The target is the DNA-binding protein HU-beta from Eubacteriales.

Target sequence: METVNKKEFACKIAEKGGFYKKDAVKMTELFWETLLDYLSEGKKVNFYGIGHFELKTVREKEARNPKTGEPCIVPEHRKVKFYSSETLADRIEAE

Starting binder sequence: SEEAIQKGLEEFALGFGIAIQAEDEAEDKAEEEGLEEPSEETQAKLEKSYDIAIDHMVKGMKTIQKALAEQ

The predicted pose of the binder on its target:
């Protein structure tokens, strides 16, 4: 995720929930940092009835910039993936 | 109670997971299209998923906050 998106995300949480901006930012950052610490150790992070998080490596690939059309290389990087529990995801989508 | 705090954390984690899954799906779509980053159309769909994720995260934070105030 880009840094701007994370900050904007926390700001929206604060606005919607009536929280101080600093509290929403801190909660989001602590959750993210704690999650990354466990995943970097090679662990899966599982919340029963919700789903689990894993760390995945994304290989280098060729692409183009959608705004300019210029060819570019997306370098190898790591990302966090979330896999929702089938029961929970199905119930949320059914209504 | 500790159960209420745990439920609030789980709700927050669900929202966080929804956001990450939506970003992963947007990235997959961009890759299918040969793009470095998601198209404007894909970005618009991602924004709707962010709204859903934020609702869960707000609900989780409120649940934790309420549980702590009752202790």
């Amino acid at each position: 995720m880009e840094t701007v998106n994370k900050k904007e995300f926390a700001c929206k949480i604060a606005e919607k929930g009536g929280f101080y901006k600093k509290d929403a930012v801190k909660m989001t950052e602590l959750f993210w940092e704690t999650l990354l610490d466990y995943l970097s150790e090679g662990k899966k992070v599982n919340f029963y009835g919700i789903g689990h998080f894993e760390l995945k490596t994304v290989r280098e690939k060729e692409a183009r910039n959608p705004k300019t059309g210029e060819p570019c290389i997306v370098p190898e990087h790591r990302k966090v993936k979330f896999y929702s529990s089938e029961t929970l995801a199905d119930r949320i989508e059914a209504e | 109670s500790e159960e209420a705090i745990q439920k609030g954390l789980e709700e927050f984690a669900l929202g966080f997971g929804i956001a990450i899954q939506a970003e992963d799906e947007a990235e997959d779509k961009a890759e299918e299209e040969g793009l470095e980053e998601p198209s404007e159309e894909t970005q618009a769909k991602l924004e709707k998923s962010y709204d859903i994720a934020i609702d869960h995260m707000v609900k989780g934070m409120k649940t934790i906050q309420k549980a702590l105030a009752e202790q």

All structures and effects on binding described here come from computational prediction, and none from a laboratory test.

How would Q65M change the binder's engagement with the target? It leaves predicted engagement about the same as in the parent, meaning the best design so far. Position 65, in the binder's second helix, rests against target F19 as either glutamine or methionine. The more hydrophobic side chain finds no new partner, and the substitution is not kept.

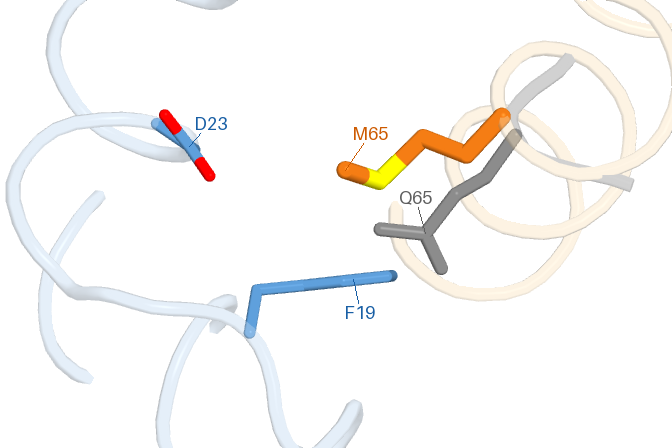
Q65M is shown near target F19 and D23, with the old side chain in gray, the new one in orange and target residues in blue. The close-ups each come from a single predicted structure, whose polar contacts are dashed; a bond that most other predictions lack is treated as absent in the text.

Does the variant with E10Q and E23R at least equal the parent? Yes, it roughly matches it in predicted binding. Both sites lie in the binder's first helix. Q10 leans on target I50 as the glutamate does, while R23 only grazes target E2, T3 and V4, where E23 has no steady partner. Neither substitution carries forward.

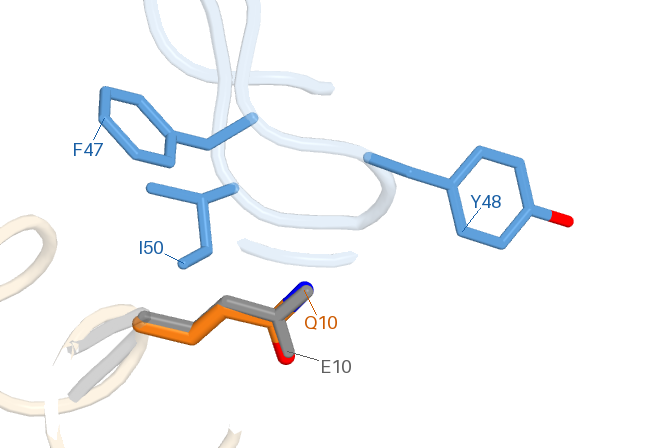
E10Q is shown with target F47, Y48 and I50.

How do F16W and E23A together alter the interaction with the target? The predicted interaction is enhanced. In the first helix, F16 touches target F31 and W32; tryptophan keeps these and extends to V4, K6, F9 and T28. A23 just brushes target T3 and V4. Binder F12 also gains target T28, and binder I20 gains target W32.

The larger ring plausibly fills this aromatic patch better, though removing the glutamate's charge may contribute too. This variant becomes the parent, with both substitutions.

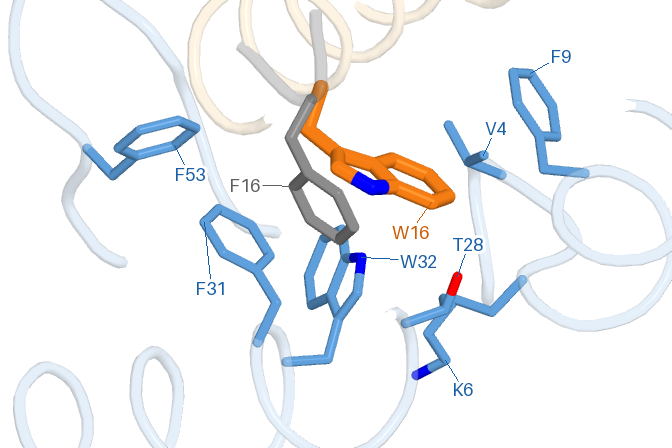
F16W is shown among target V4, K6, F9, T28, F31, W32 and F53.

Does the L35I variant lose or gain affinity relative to the parent? It shows neither a clear gain nor a clear loss in the prediction. Residue 35, in the loop between the binder's helices, touches target P66 before and after. Moving the branch in the side chain seems to matter little here, and leucine stays.

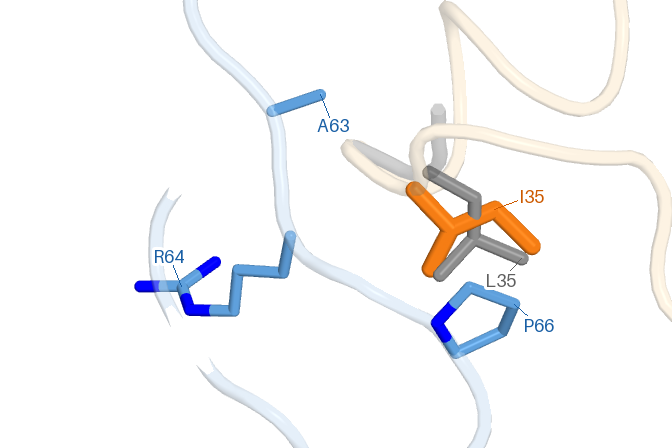
L35I is shown beside target A63, R64 and P66.

What happens to binding in the variant with E31D and V58I? It likely stays put, according to the prediction. In the first helix, the shorter D31 preserves the salt bridge to target K61. In the second, I58 retains valine's contacts with target I13, K16 and G17 but loses F19. Binder I54 also parts from target K16, and binder M61 from target D23. These small rearrangements bring no net benefit, and the parent stands.

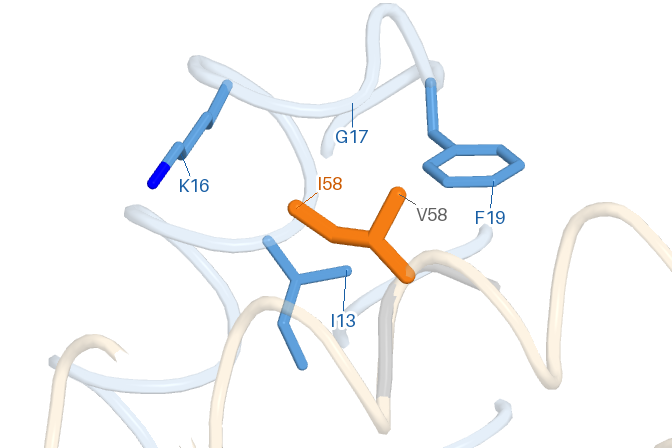
V58I is shown with target I13, K16, G17 and F19.

Does I20L make this a better or a worse binder? A better one, by prediction. Leucine keeps this first-helix position against target W32, F53, V80 and F82, while giving up K81. Binder L9 gains target F31, binder A13 gains target F53, and binder D51 forms a backbone hydrogen bond with target K16. The salt bridge from binder D24 to target K81 is lost.

Leucine branches farther from the backbone than isoleucine and generally suits helices better, which may let this helix settle more snugly on the hydrophobic surface. I20L joins the parent.

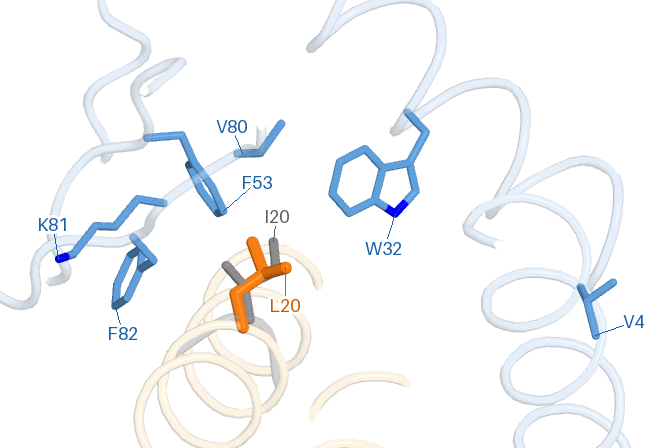
I20L is shown among target W32, F53, V80, K81 and F82.

How would D24A with M61A change engagement? The pair weakens predicted engagement. In the first helix, A24 cannot make the aspartate's salt bridge to target K79. In the second, A61 still touches target F19 and M27 but lacks methionine's reach to D23 and A24. Binder L20 also loses target F82, binder E36 loses target V74, and the salt bridge between binder E47 and target K12 breaks.

Lost charge pairing, thinner hydrophobic packing or both could be responsible. The parent keeps D24 and M61.

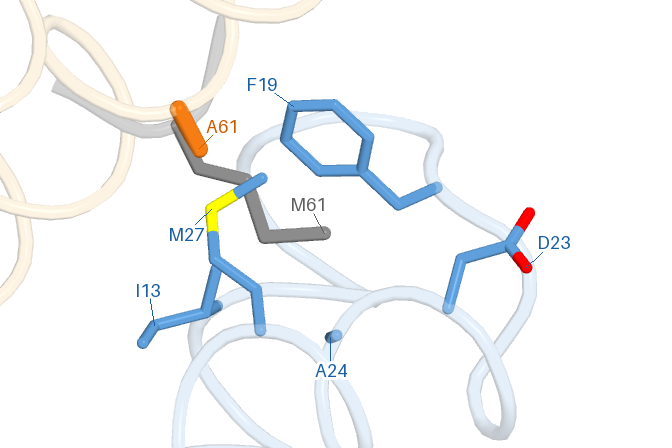
M61A is shown with target F19, D23, A24 and M27.

Is the W16N variant at least as good as the parent? No, its predicted binding falls short. Asparagine still touches target F31 and makes a hydrogen bond to W32, but gives up the tryptophan's contacts with K6, F9 and T28. Along the same helix, binder L9 loses target F31 and F47, and binder A13 loses target F53.

With only position 16 changed, the result suggests that a small polar group cannot replace a broad ring here, even when it finds a hydrogen bond. Tryptophan stays.

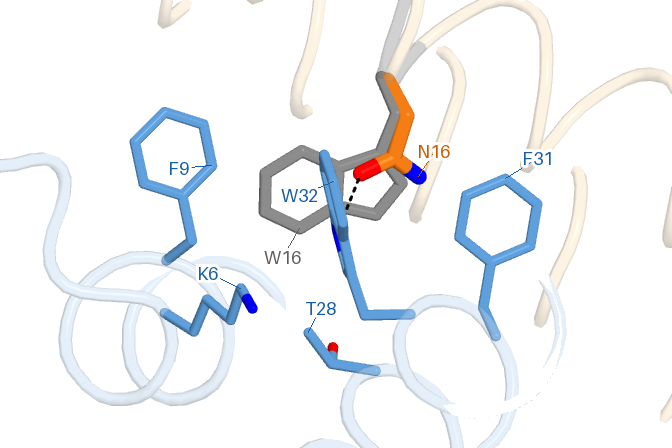
W16N is shown among target K6, F9, T28, F31 and W32.

How does the E36M substitution alter the interaction? It leaves the modelled interaction essentially unaltered. This loop residue keeps its backbone hydrogen bond to target R64, which needs no particular side chain. Methionine stays against target C72 and trades V74 for contact with R64 and N65. The exchange appears even, and E36 remains.

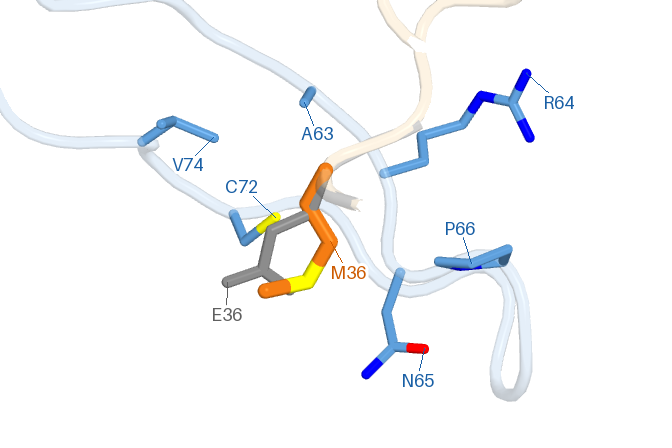
E36M is shown with target R64, N65, C72 and V74.

Does the L35F variant lose or gain affinity? Neither, as far as the prediction shows. Like leucine, phenylalanine meets only target P66. Next door, binder E36 swaps target V74 for N65, and binder E47 loses its salt bridge to target K12. Aromatic rings often stack well on proline, but this one brings no evident advantage and is not adopted.

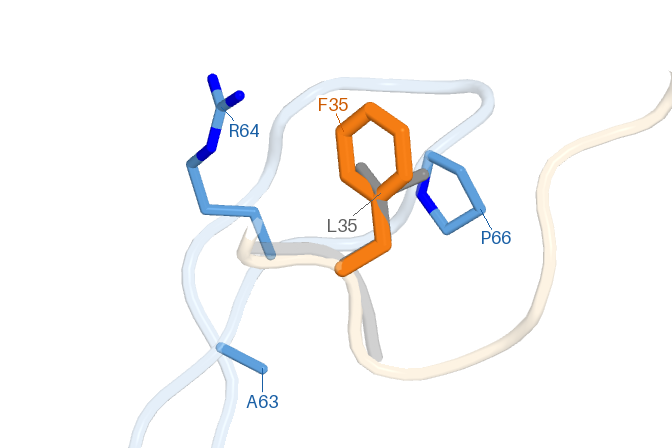
L35F is shown beside target A63, R64 and P66.

What happens to binding with F12A and D51R? It is predicted to go down sharply. In the parent, first-helix F12 lies against target M27 and F31, and second-helix D51 has a backbone hydrogen bond with target K16. The variant cannot be placed reliably on the target, so its contacts are unknown.

Alanine removes a ring from the hydrophobic interface, and arginine puts a positive charge near a target lysine. Either could be harmful, and their effects cannot be separated. Both substitutions are dropped.

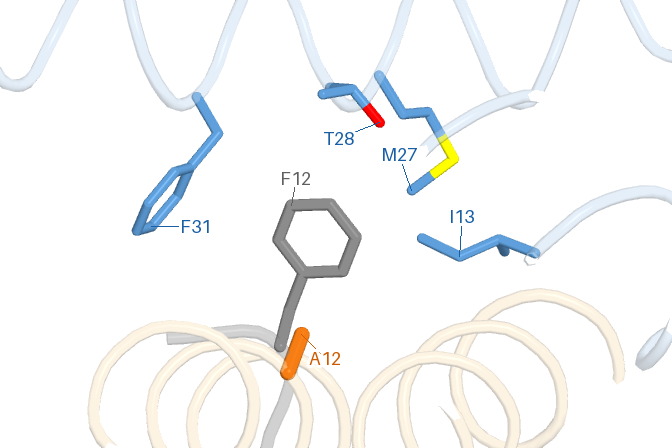
The F12A site is shown with target I13, M27, T28 and F31.

Do E27N and L35H make a better or a worse binder? Neither; predicted binding stays comparable. First-helix N27 gives up the salt bridge to target K79, instead touching target M1 and E2 and hydrogen bonding to the E2 backbone. Binder L46 and Y50 also reach target E2. In the loop, H35 loses target P66, and binder G34 and E36 lose their backbone hydrogen bonds to target R64. Binder L20 slips off target F82 as well.

New contacts at the target's N-terminus may offset these losses. The parent is unchanged.

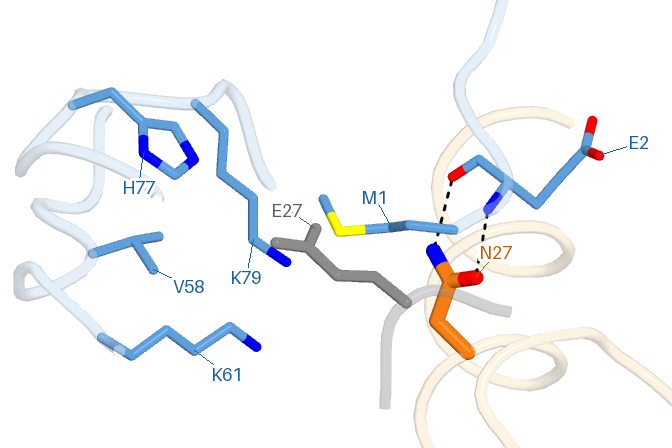
E27N is shown with target M1, E2, K61 and K79.

How would W16M with Y50N change engagement? The pair greatly weakens predicted engagement. M16 holds target F31 and W32 and adds F53, but loses K6, F9 and T28. Second-helix N50 still touches target F9, though without the tyrosine's ring. Binder L9 loses target F31 and F47, and the salt bridge from binder E47 to target K12 disappears.

Both substitutions remove an aromatic ring next to target F9, which may explain the size of the drop, but neither can be blamed alone. The parent keeps W16 and Y50.

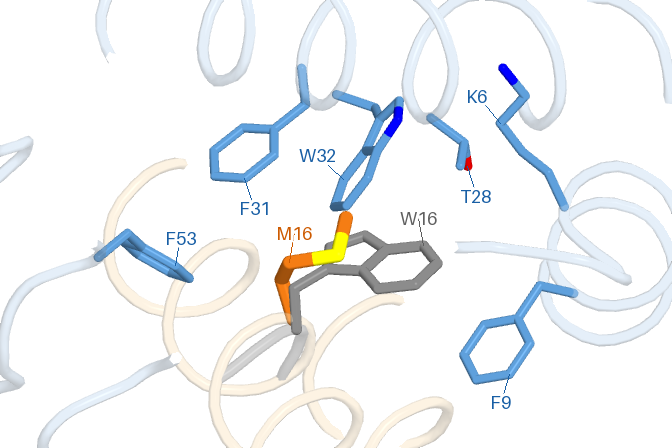
W16M is shown among target K6, F9, T28, F31, W32 and F53.

Does the A23R variant at least equal the parent? Yes, and it surpasses it in predicted binding. Alanine has no steady partner in this parent, whereas the long arginine reaches from the first helix to target V4. Binder Q21 gains a hydrogen bond to the backbone of target F82, and binder D24 recovers its salt bridge to target K81, although binder L20 loses contact with target F82.

Arginine here gave no gain earlier, when it replaced glutamate alongside E10Q in a binder with F16 and I20, so its benefit seems to depend on context. This variant becomes the parent.

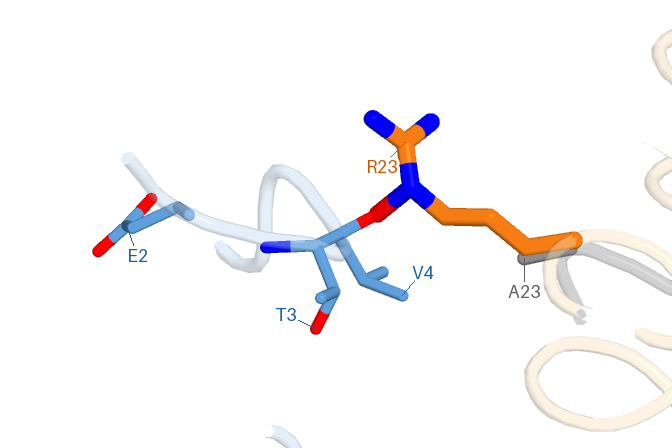
A23R is shown with target E2, T3 and V4.

How does E36M alter the interaction now that the parent carries R23? The predicted interaction is again about the same. Methionine keeps the backbone hydrogen bond to target R64 and the contact with C72, and exchanges V74 for R64 and N65. Binder R23 additionally touches target K79, to no clear effect. Glutamate is retained.

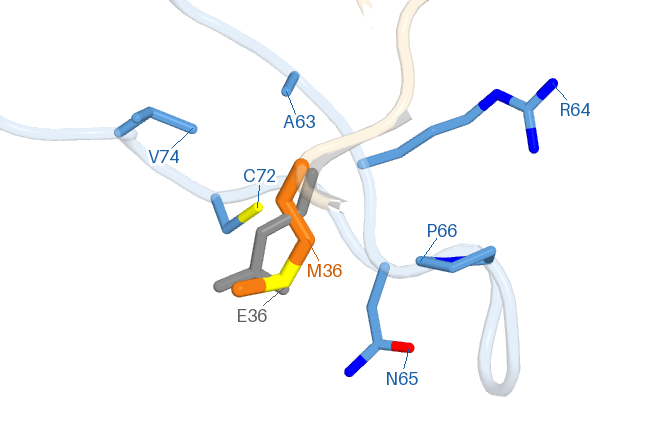
E36M is shown in the R23 parent with target R64, N65, C72 and V74.

Does E10Q on its own lose or gain affinity? There is no clear predicted gain or loss. Glutamine touches target I50 as glutamate does, and binder L20 regains target F82. The contact at position 10 appears not to need a negative charge, and the substitution is not kept.

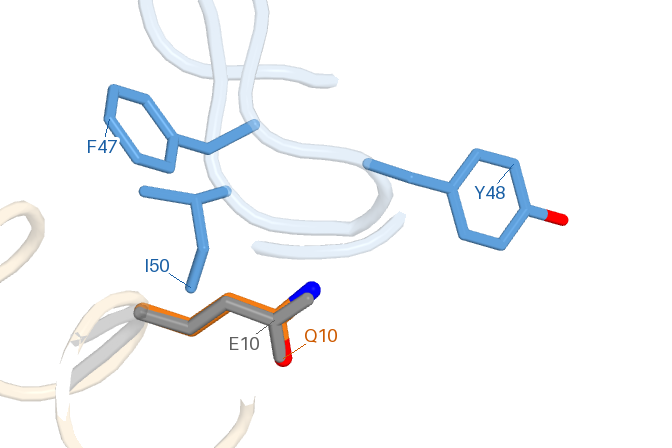
E10Q is shown in the R23 parent with target F47, Y48 and I50.

The best design overall carries F16W, I20L and E23R, the last reached by way of alanine. It is predicted to bind far better than the starting design, with a confidently modelled interface.

Final binder sequence: SEEAIQKGLEEFALGWGIALQARDEAEDKAEEEGLEEPSEETQAKLEKSYDIAIDHMVKGMKTIQKALAEQ

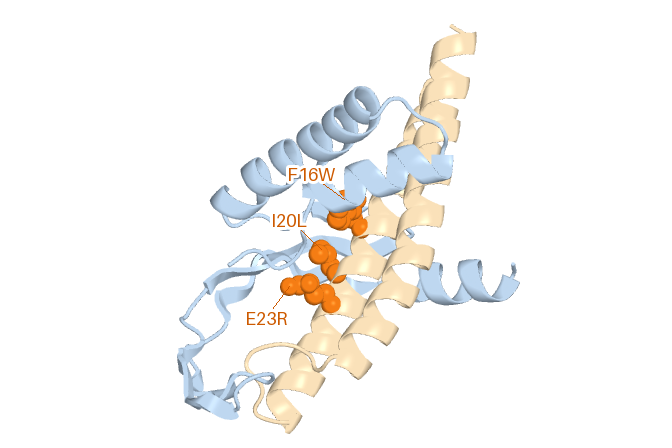
The final complex is shown with the target in pale blue, the binder in pale orange and the side chains that differ from the start as orange spheres.

What does this target want from a binder? The predictions favor a hydrophobic first-helix face, with tryptophan at 16 spanning target F9, T28, F31 and W32, and leucine at 20 against target W32, F53 and V80. Binder L9, F12, A13 and L14 extend that face. From the second helix, Y50, I54, M57, V58 and M61 cover the surface around target F9, I13, F19 and M27.

Around this core, the favored design has arginine at 23, helpful with W16 and L20 in place, and acidic residues facing target lysines: D24 to K79 and K81, E47 to K12 and D55 to K16. The substitutions tried at binder positions 10, 27, 31, 35, 36, 58 and 65 make little predicted difference.

The predictions argue against a small polar residue at 16, and against the pairs D24A with M61A, F12A with D51R, and W16M with Y50N. Every variant predicted to bind worse shrinks a large hydrophobic side chain at the interface, so the modelled results favor preserving that bulk, especially the aromatic rings.